Look first at a leucine at the tip of a helix, just where the chain turns into a loop. It belongs to our target, a bacterial transcriptional regulator of the PadR family, and our binder is a nanobody. Every structure and outcome here is computed, and none comes from a binding measurement.

The target: MKKEPAGKADVLQGTLILLVLRTLNALGPLHGYGIARRIEQISEELLQLNQGTLYPALLRMEQEGWIASEWGASEKNRKAKFYSITASGRRQLARETEDWRRMASTIDRFLGAIPDNLAKDVS

The starting nanobody: QVQLVESGGGLVRTGGSLRLSCAASGSSSRVLAIKWYRQAPGLQREWIATIYVGDGIFYASSVEGRFTGSRENEETVYLYLNNLEPEDTAVYYCEVIVSDFLVSYWGQGTQVTVSS

The predicted pose of the binder on its target:
Amino acid sequence: MKKEPAGKADVLQGTLILLVLRTLNALGPLHGYGIARRIEQISEELLQLNQGTLYPALLRMEQEGWIASEWGASEKNRKAKFYSITASGRRQLARETEDWRRMASTIDRFLGAIPDNLAKDVS
Amino acid sequence: QVQLVESGGGLVRTGGSLRLSCAASGSSSRVLAIKWYRQAPGLQREWIATIYVGDGIFYASSVEGRFTGSRENEETVYLYLNNLEPEDTAVYYCEVIVSDFLVSYWGQGTQVTVSS
């Protein structure tokens, strides 16, 4: 069985909202391609963002009121739809961050624990 | 650890132009973006432009066509303010965002005053 080389992974289901909101909070406003590019740069190219997944998520996030869009222009007068995080979006970012931290901590207990048959019980 | 210095502000008449600069130093982390904001007294800080390293320069609709950004290098950017109006009077700030945890650094600001 051939192993894949170390490299890129797809964005985990359920983390896309967190990553988009965090990126827009720090680096926005951004157009959709720019959001994907920044996520890839921040992850040092370890994550790939599927365009077919991103745009439906942006639509949904806009419908929820977490992001807002307006038309803007680049330095060469190319128009693009730019997304910005809203006040509601910043509250959602805080919730997503807390949820992630709880999940990461939970997963660490499963992955970082010494197996029960090897560990001394200290409780 | 990053120091930012804005410069280039001053007093100018309506219709005039200024060049603002933002120079970052001391960063060992990769710079991802340099953003320009302005704040008039008693108002909320307003985003006006972002220069993305490895990408383009993007503007708020309020300044489109009048303000132009350029990048000398990853650590130094300019913002050209053209056709200035009294409502452009504000302190202009730059913010640098680096890759390390998306930490941001702010400069002290440079005053732009547009007279009639």

We number sequentially along each chain, with no antibody scheme. That leucine is target L27, followed by loop residues G28 to H31. Nearby, helices present R22, R38, Q41 and I42, and strands supply S74 and F82. A script mutates the nanobody, and we compare each candidate with the working design, the best so far.

We begin with Y52V/F58H, in CDR2. Y52 hydrogen-bonds to the backbone of target L27 and P29, while F58 lies against target H31, S74 and F82. Once these mutations are introduced, the predicted interaction stays about the same, so we keep the original. The pose shifts, bringing V52 against target L30 and H58 against P29 and F82, and fresh contacts elsewhere may offset lost ones.

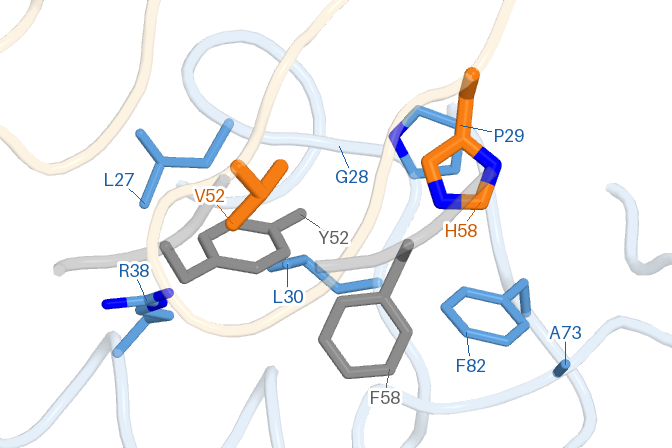
Y52V/F58H near target L30 and F82, with old side chains gray, new ones orange and target residues blue. Throughout, dashed lines are the polar contacts of just the one model drawn; the text follows the consensus of the predictions, so the two can differ.

Next, K35R/G56I/F58L. K35, in CDR1, hydrogen-bonds to the backbone of target A26 and G28, G56 grazes target E75, and F58 sits as before. Predicted affinity stands below the working design's. No reliable pose emerges to explain why.

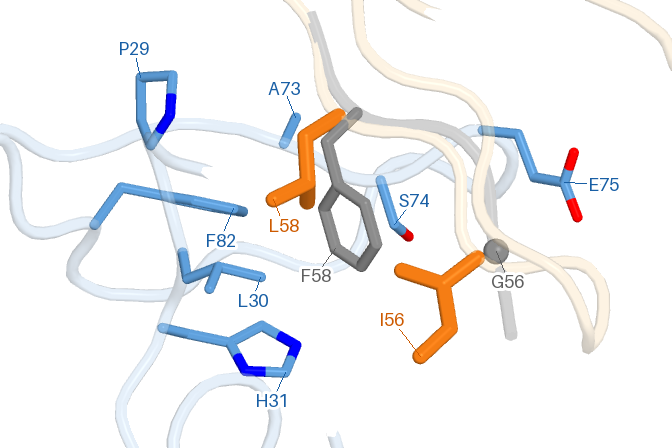
G56I/F58L near target E75 and F82, overlaid on the earlier pose.

Y52F/F58Y removes a hydroxyl from the ring beside target L30 and adds one to the ring beside target F82. If the binder takes on both, its engagement will likely be enhanced, and this becomes our working design. F52 packs against target L27, L30 and R38, and Y58 against L30, H31 and F82. A plain ring may suit the leucines, though the pair shares the credit.

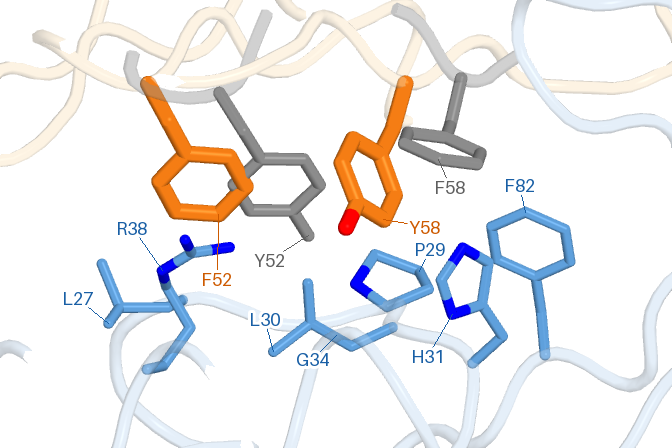
Y52F/F58Y among target L27, L30, H31 and F82.

R30K/L32V/F52Y restores that tyrosine in the leucine patch and alters CDR1 residues that brush target Q41. The modelled interaction weakens sharply. Without a dependable pose, we cannot apportion blame.

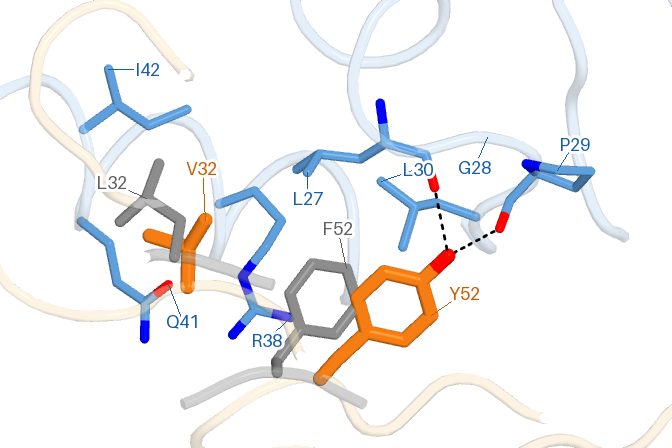
L32V/F52Y near target L27, L30 and Q41.

Consider A33P/D55S/I97T. A33 skims target L27, I97 in CDR3 packs against it, and D55 pairs with target R38. Predicted affinity falls below the working design's. The binder sits differently, with S55 just reaching target E70 and T97 just reaching R38. Losing both a charge pair and a greasy contact is a plausible cause.

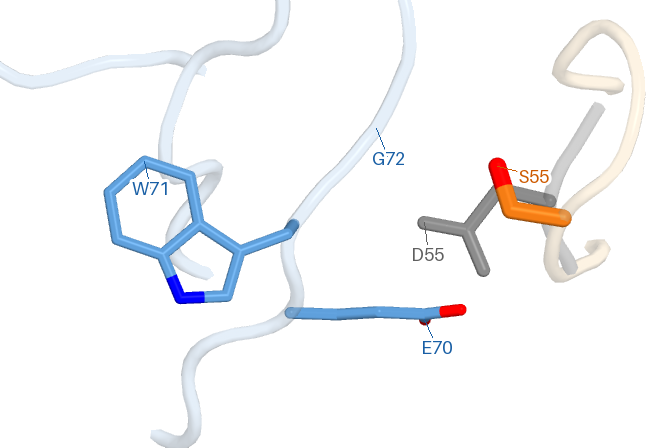
D55S near target E70 and W71, with the old binder overlaid on the new pose.

In I57K/L102A, I57 only grazes target E75, whereas L102 in CDR3 nestles among target R22, A26 and I42. Engagement will likely be severely impaired. The pose is uncertain, but alanine may be too small for that hollow.

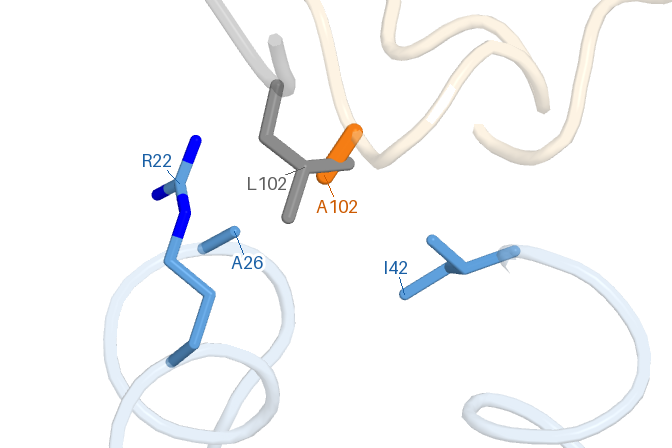
L102A beside target R22, A26 and I42.

R30T/L32E/A33S changes CDR1 residues in light contact with target Q41, I42 and L27. The computed interaction becomes much weaker. There is no trustworthy pose, although a glutamate might sit poorly near those oily side chains.

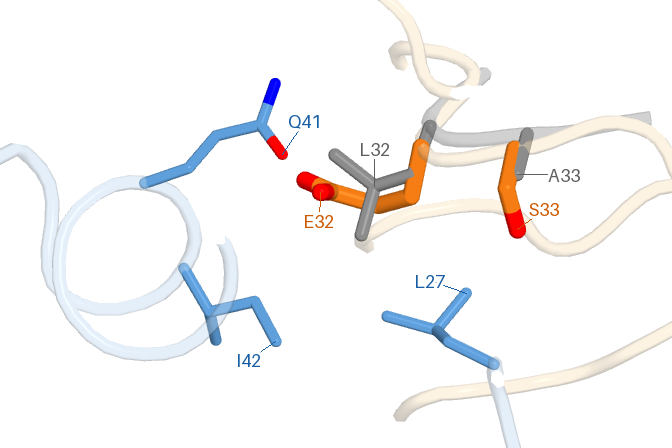
L32E/A33S near target L27 and I42, overlaid on the earlier pose.

K35R/L102Y replaces the lysine bonded to the target's backbone and the leucine in the hollow. Predicted affinity stands roughly level, and the working design stays. R35 bonds to the backbone of target A26, L27 and G28, while Y102 fills the hollow and hydrogen-bonds to target T23. Both places seem to accept a larger relative.

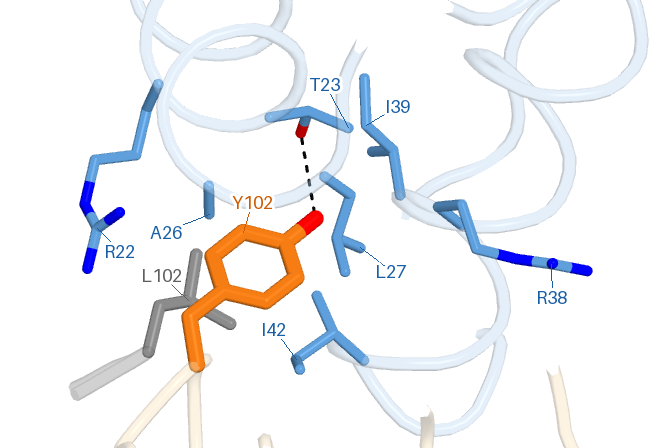
L102Y among target R22, T23, A26 and I42.

Now G56E/I97V/F101G. G56 skims target E75, I97 rests on target L27, and F101 bonds through its backbone to target R22. Engagement will likely be enhanced, and we carry all three forward. E56 hydrogen-bonds to target S74, and V97 touches both A26 and L27. G101 keeps the R22 bond, which suggests the ring was dispensable.

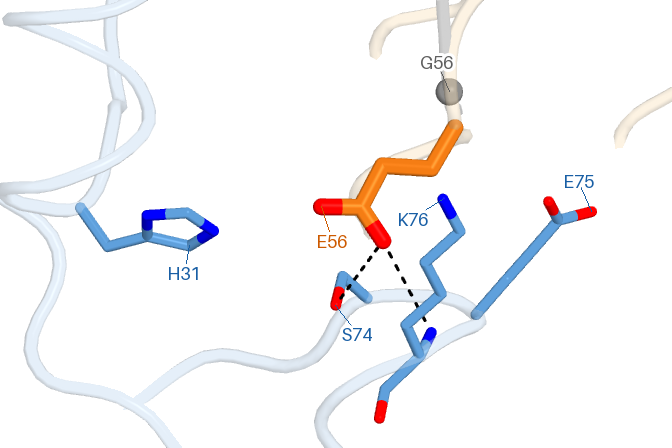
G56E near target S74, E75 and K76.

L32I/K35F/L102T touches the packing on target L27, the backbone bonds beside it and the hollow by target I42. The predicted interaction weakens greatly. No pose is convincing, but phenylalanine cannot donate lysine's hydrogen bonds.

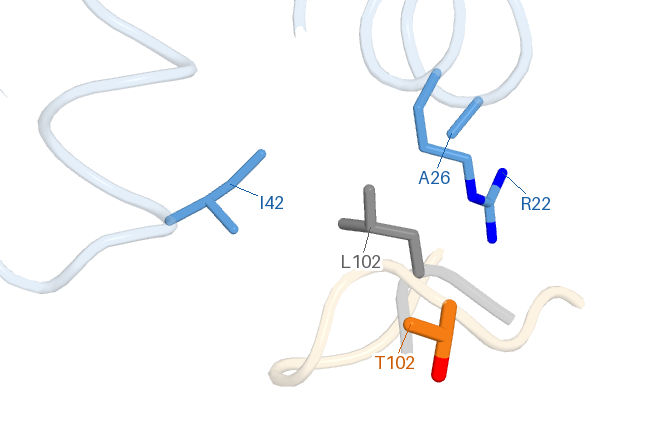
L102T near target R22, A26 and I42, overlaid on the earlier pose.

K35R/V53S/G54D changes that same lysine and two CDR2 residues with no lasting target contact. Predicted affinity stands above the working design's, so this candidate takes over. R35 bonds to the backbone of target L27 and G28, and S53 to target Q41. D54 and E56 form salt bridges with target R38, which D55 releases. Since K35R also appeared without a gain, the CDR2 changes may matter more.

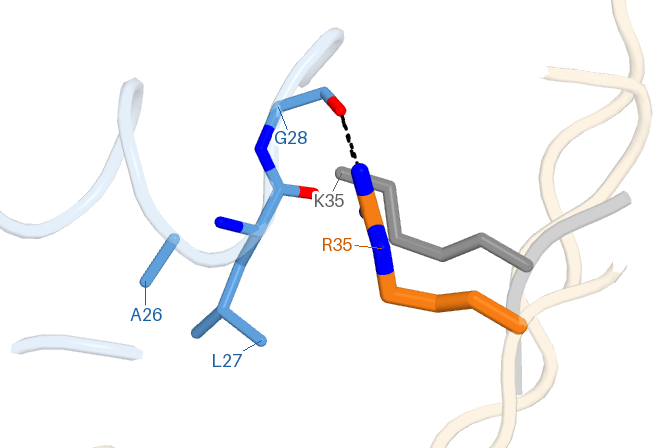
K35R beside target A26, L27 and G28.

With F52S/S53G/S99A, we alter the ring on the target's leucines, the serine bonded to target Q41, and a residue grazing target I42. Engagement will likely be badly impaired. S52 scarcely reaches target R38, and G53 and A99 make no stable contact. Uncovering the leucines and losing the Q41 bond probably both cost something.

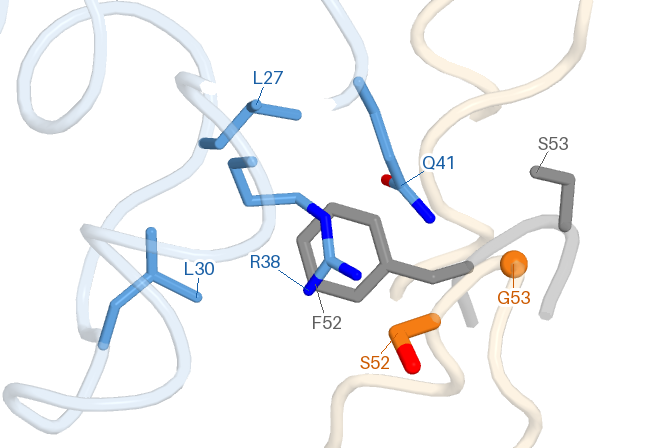
F52S/S53G near target L27, L30 and Q41.

R35M/Y58W replaces the arginine bonded to the target's backbone and the tyrosine, which by now hydrogen-bonds to target H31. The modelled interaction weakens markedly. M35 still packs on target L27, and W58 spreads toward target A73 and A80, but neither retains those hydrogen bonds. Extra packing apparently cannot compensate.

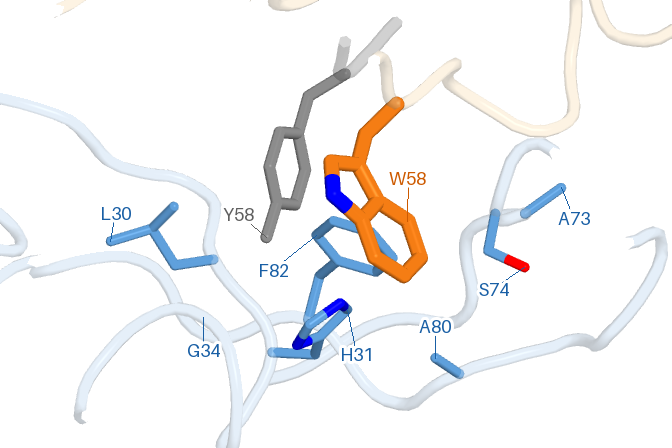
Y58W among target H31, A73, A80 and F82.

Take D55R/E56Y/Y58M. D55 is now free of the target, E56 engages target H31 and R38, and Y58 lies on target L30, H31 and F82. Predicted affinity drops below the working design's. R55 stays free, Y56 keeps the H31 bond without the salt bridge, and M58 lets go of H31. A less acidic loop probably suits R38 less well.

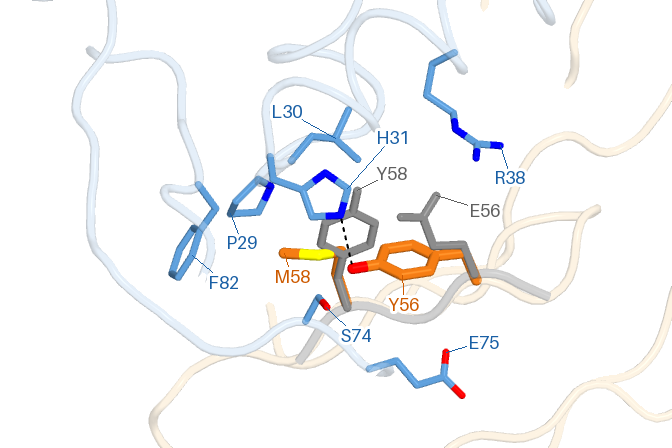
E56Y/Y58M near target H31, R38 and F82.

A33F/I57Y puts rings where the binder lightly touches target L27 and E75. Engagement will likely be greatly impaired. Crowding is possible, but we have no firm pose to check.

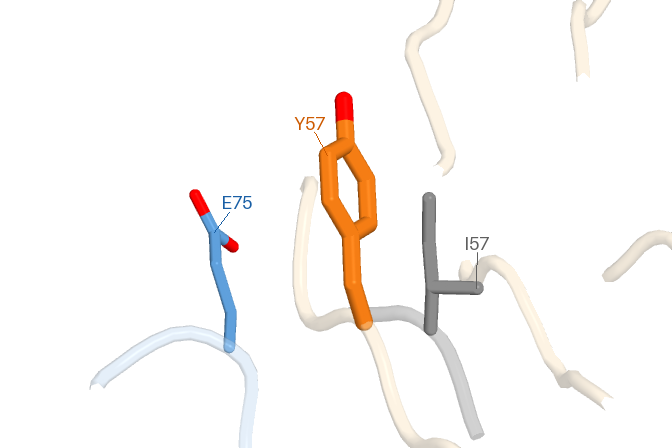
I57Y beside target E75.

R35N/I57R changes the arginine bonded to target L27 and G28 and the isoleucine skimming target E75. The computed interaction weakens steeply. R57 makes a backbone bond to E75, but N35 hardly reaches the target, presumably because it is too short.

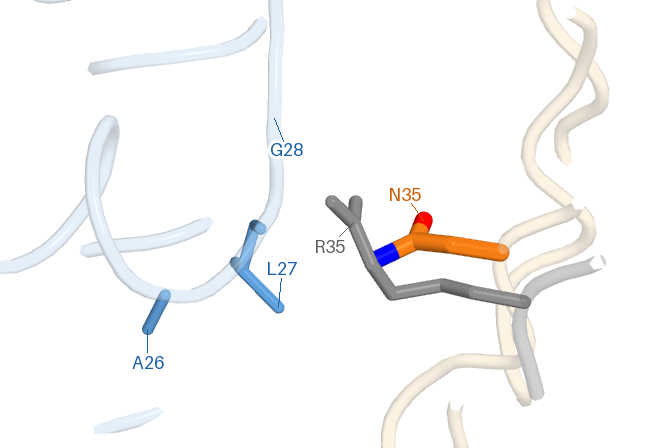
R35N near target A26, L27 and G28.

R35T/F52Y changes two residues that rest on target L27. Predicted affinity stands below the working design's. Y52 keeps its packing and bonds to the L27 backbone, whereas T35 has no persistent contact and E56 loses its bonds. Short reach at 35 again looks a likely cause.

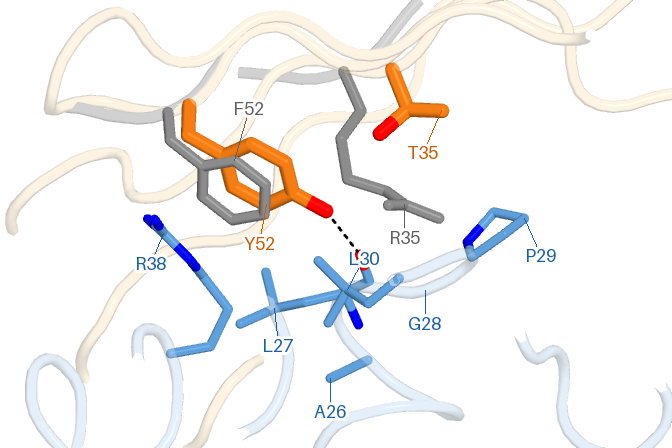
R35T/F52Y near target L27, G28 and L30.

In A33T/F52D/G101A, A33 brushes target L27, F52 covers the leucines, and G101 bonds to target R22. Engagement will likely be heavily impaired. The pose is unresolved, though a charge seems ill suited to the leucine patch.

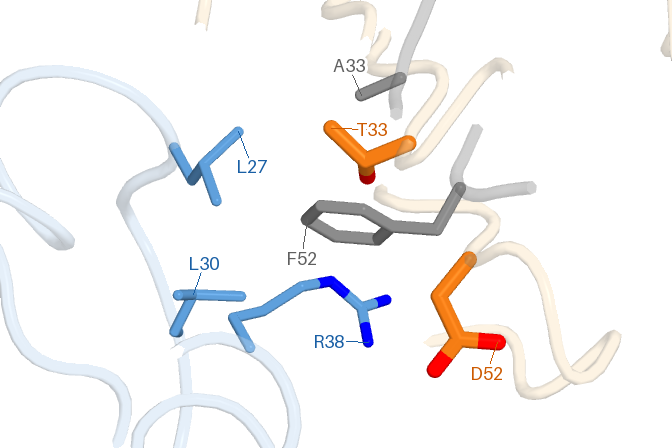
A33T/F52D near target L27, L30 and R38.

D54N/Y58F/G101S changes the partners of target R38, H31 and R22. The predicted interaction becomes far weaker. N54 and S101 make only glancing contact, and F58 keeps its packing but loses the H31 bond. These modest swaps each remove a polar link, and the losses probably add up.

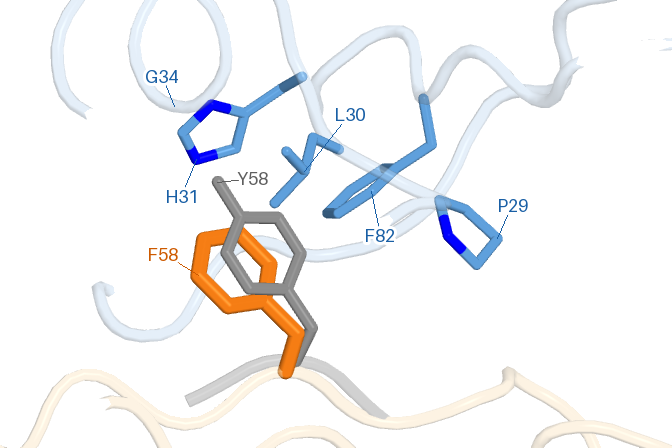
Y58F among target L30, H31 and F82.

The best design overall is therefore the one reached with K35R/V53S/G54D, which also carries Y52F/F58Y and G56E/I97V/F101G. Its interface is modelled with confidence, and it is predicted to bind far better than the starting nanobody.

Its sequence: QVQLVESGGGLVRTGGSLRLSCAASGSSSRVLAIRWYRQAPGLQREWIATIFSDDEIYYASSVEGRFTGSRENEETVYLYLNNLEPEDTAVYYCEVVVSDGLVSYWGQGTQVTVSS

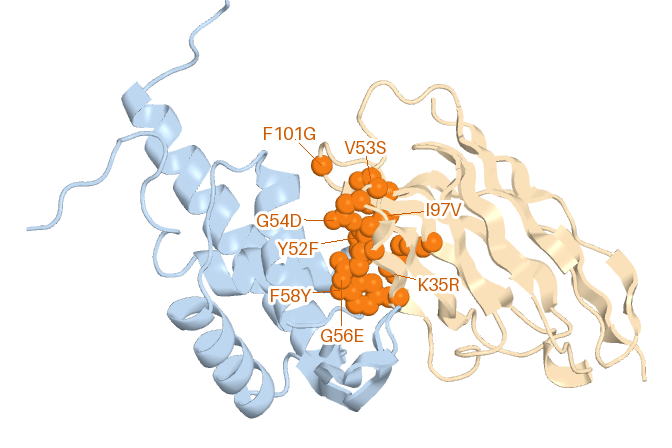
The final complex, with the target pale blue, the binder pale orange and side chains changed from the start as orange spheres.

So what does this target want? Because the mutations came in groups, each preference is an inference. The predictions favor hydrophobic cover for target L27 from binder L32, F52 and V97, with F52 extending to L30. Binder position 35 wants a long hydrogen-bond donor, arginine or lysine, to reach the backbone where the helix ends.

In CDR2, they favor acids at 54 and 56 around target R38, serine at 53 for Q41, and tyrosine at 58, which packs on F82 and bonds to H31. In CDR3, they favor a bulky residue at 102 among target R22, A26 and I42, with glycine sufficient at 101 for the backbone bond.

The predictions argue against short or nonpolar side chains at 35, small polar or charged ones at 52, shrinking 102, and stripping the acids or the tyrosine hydroxyl from CDR2.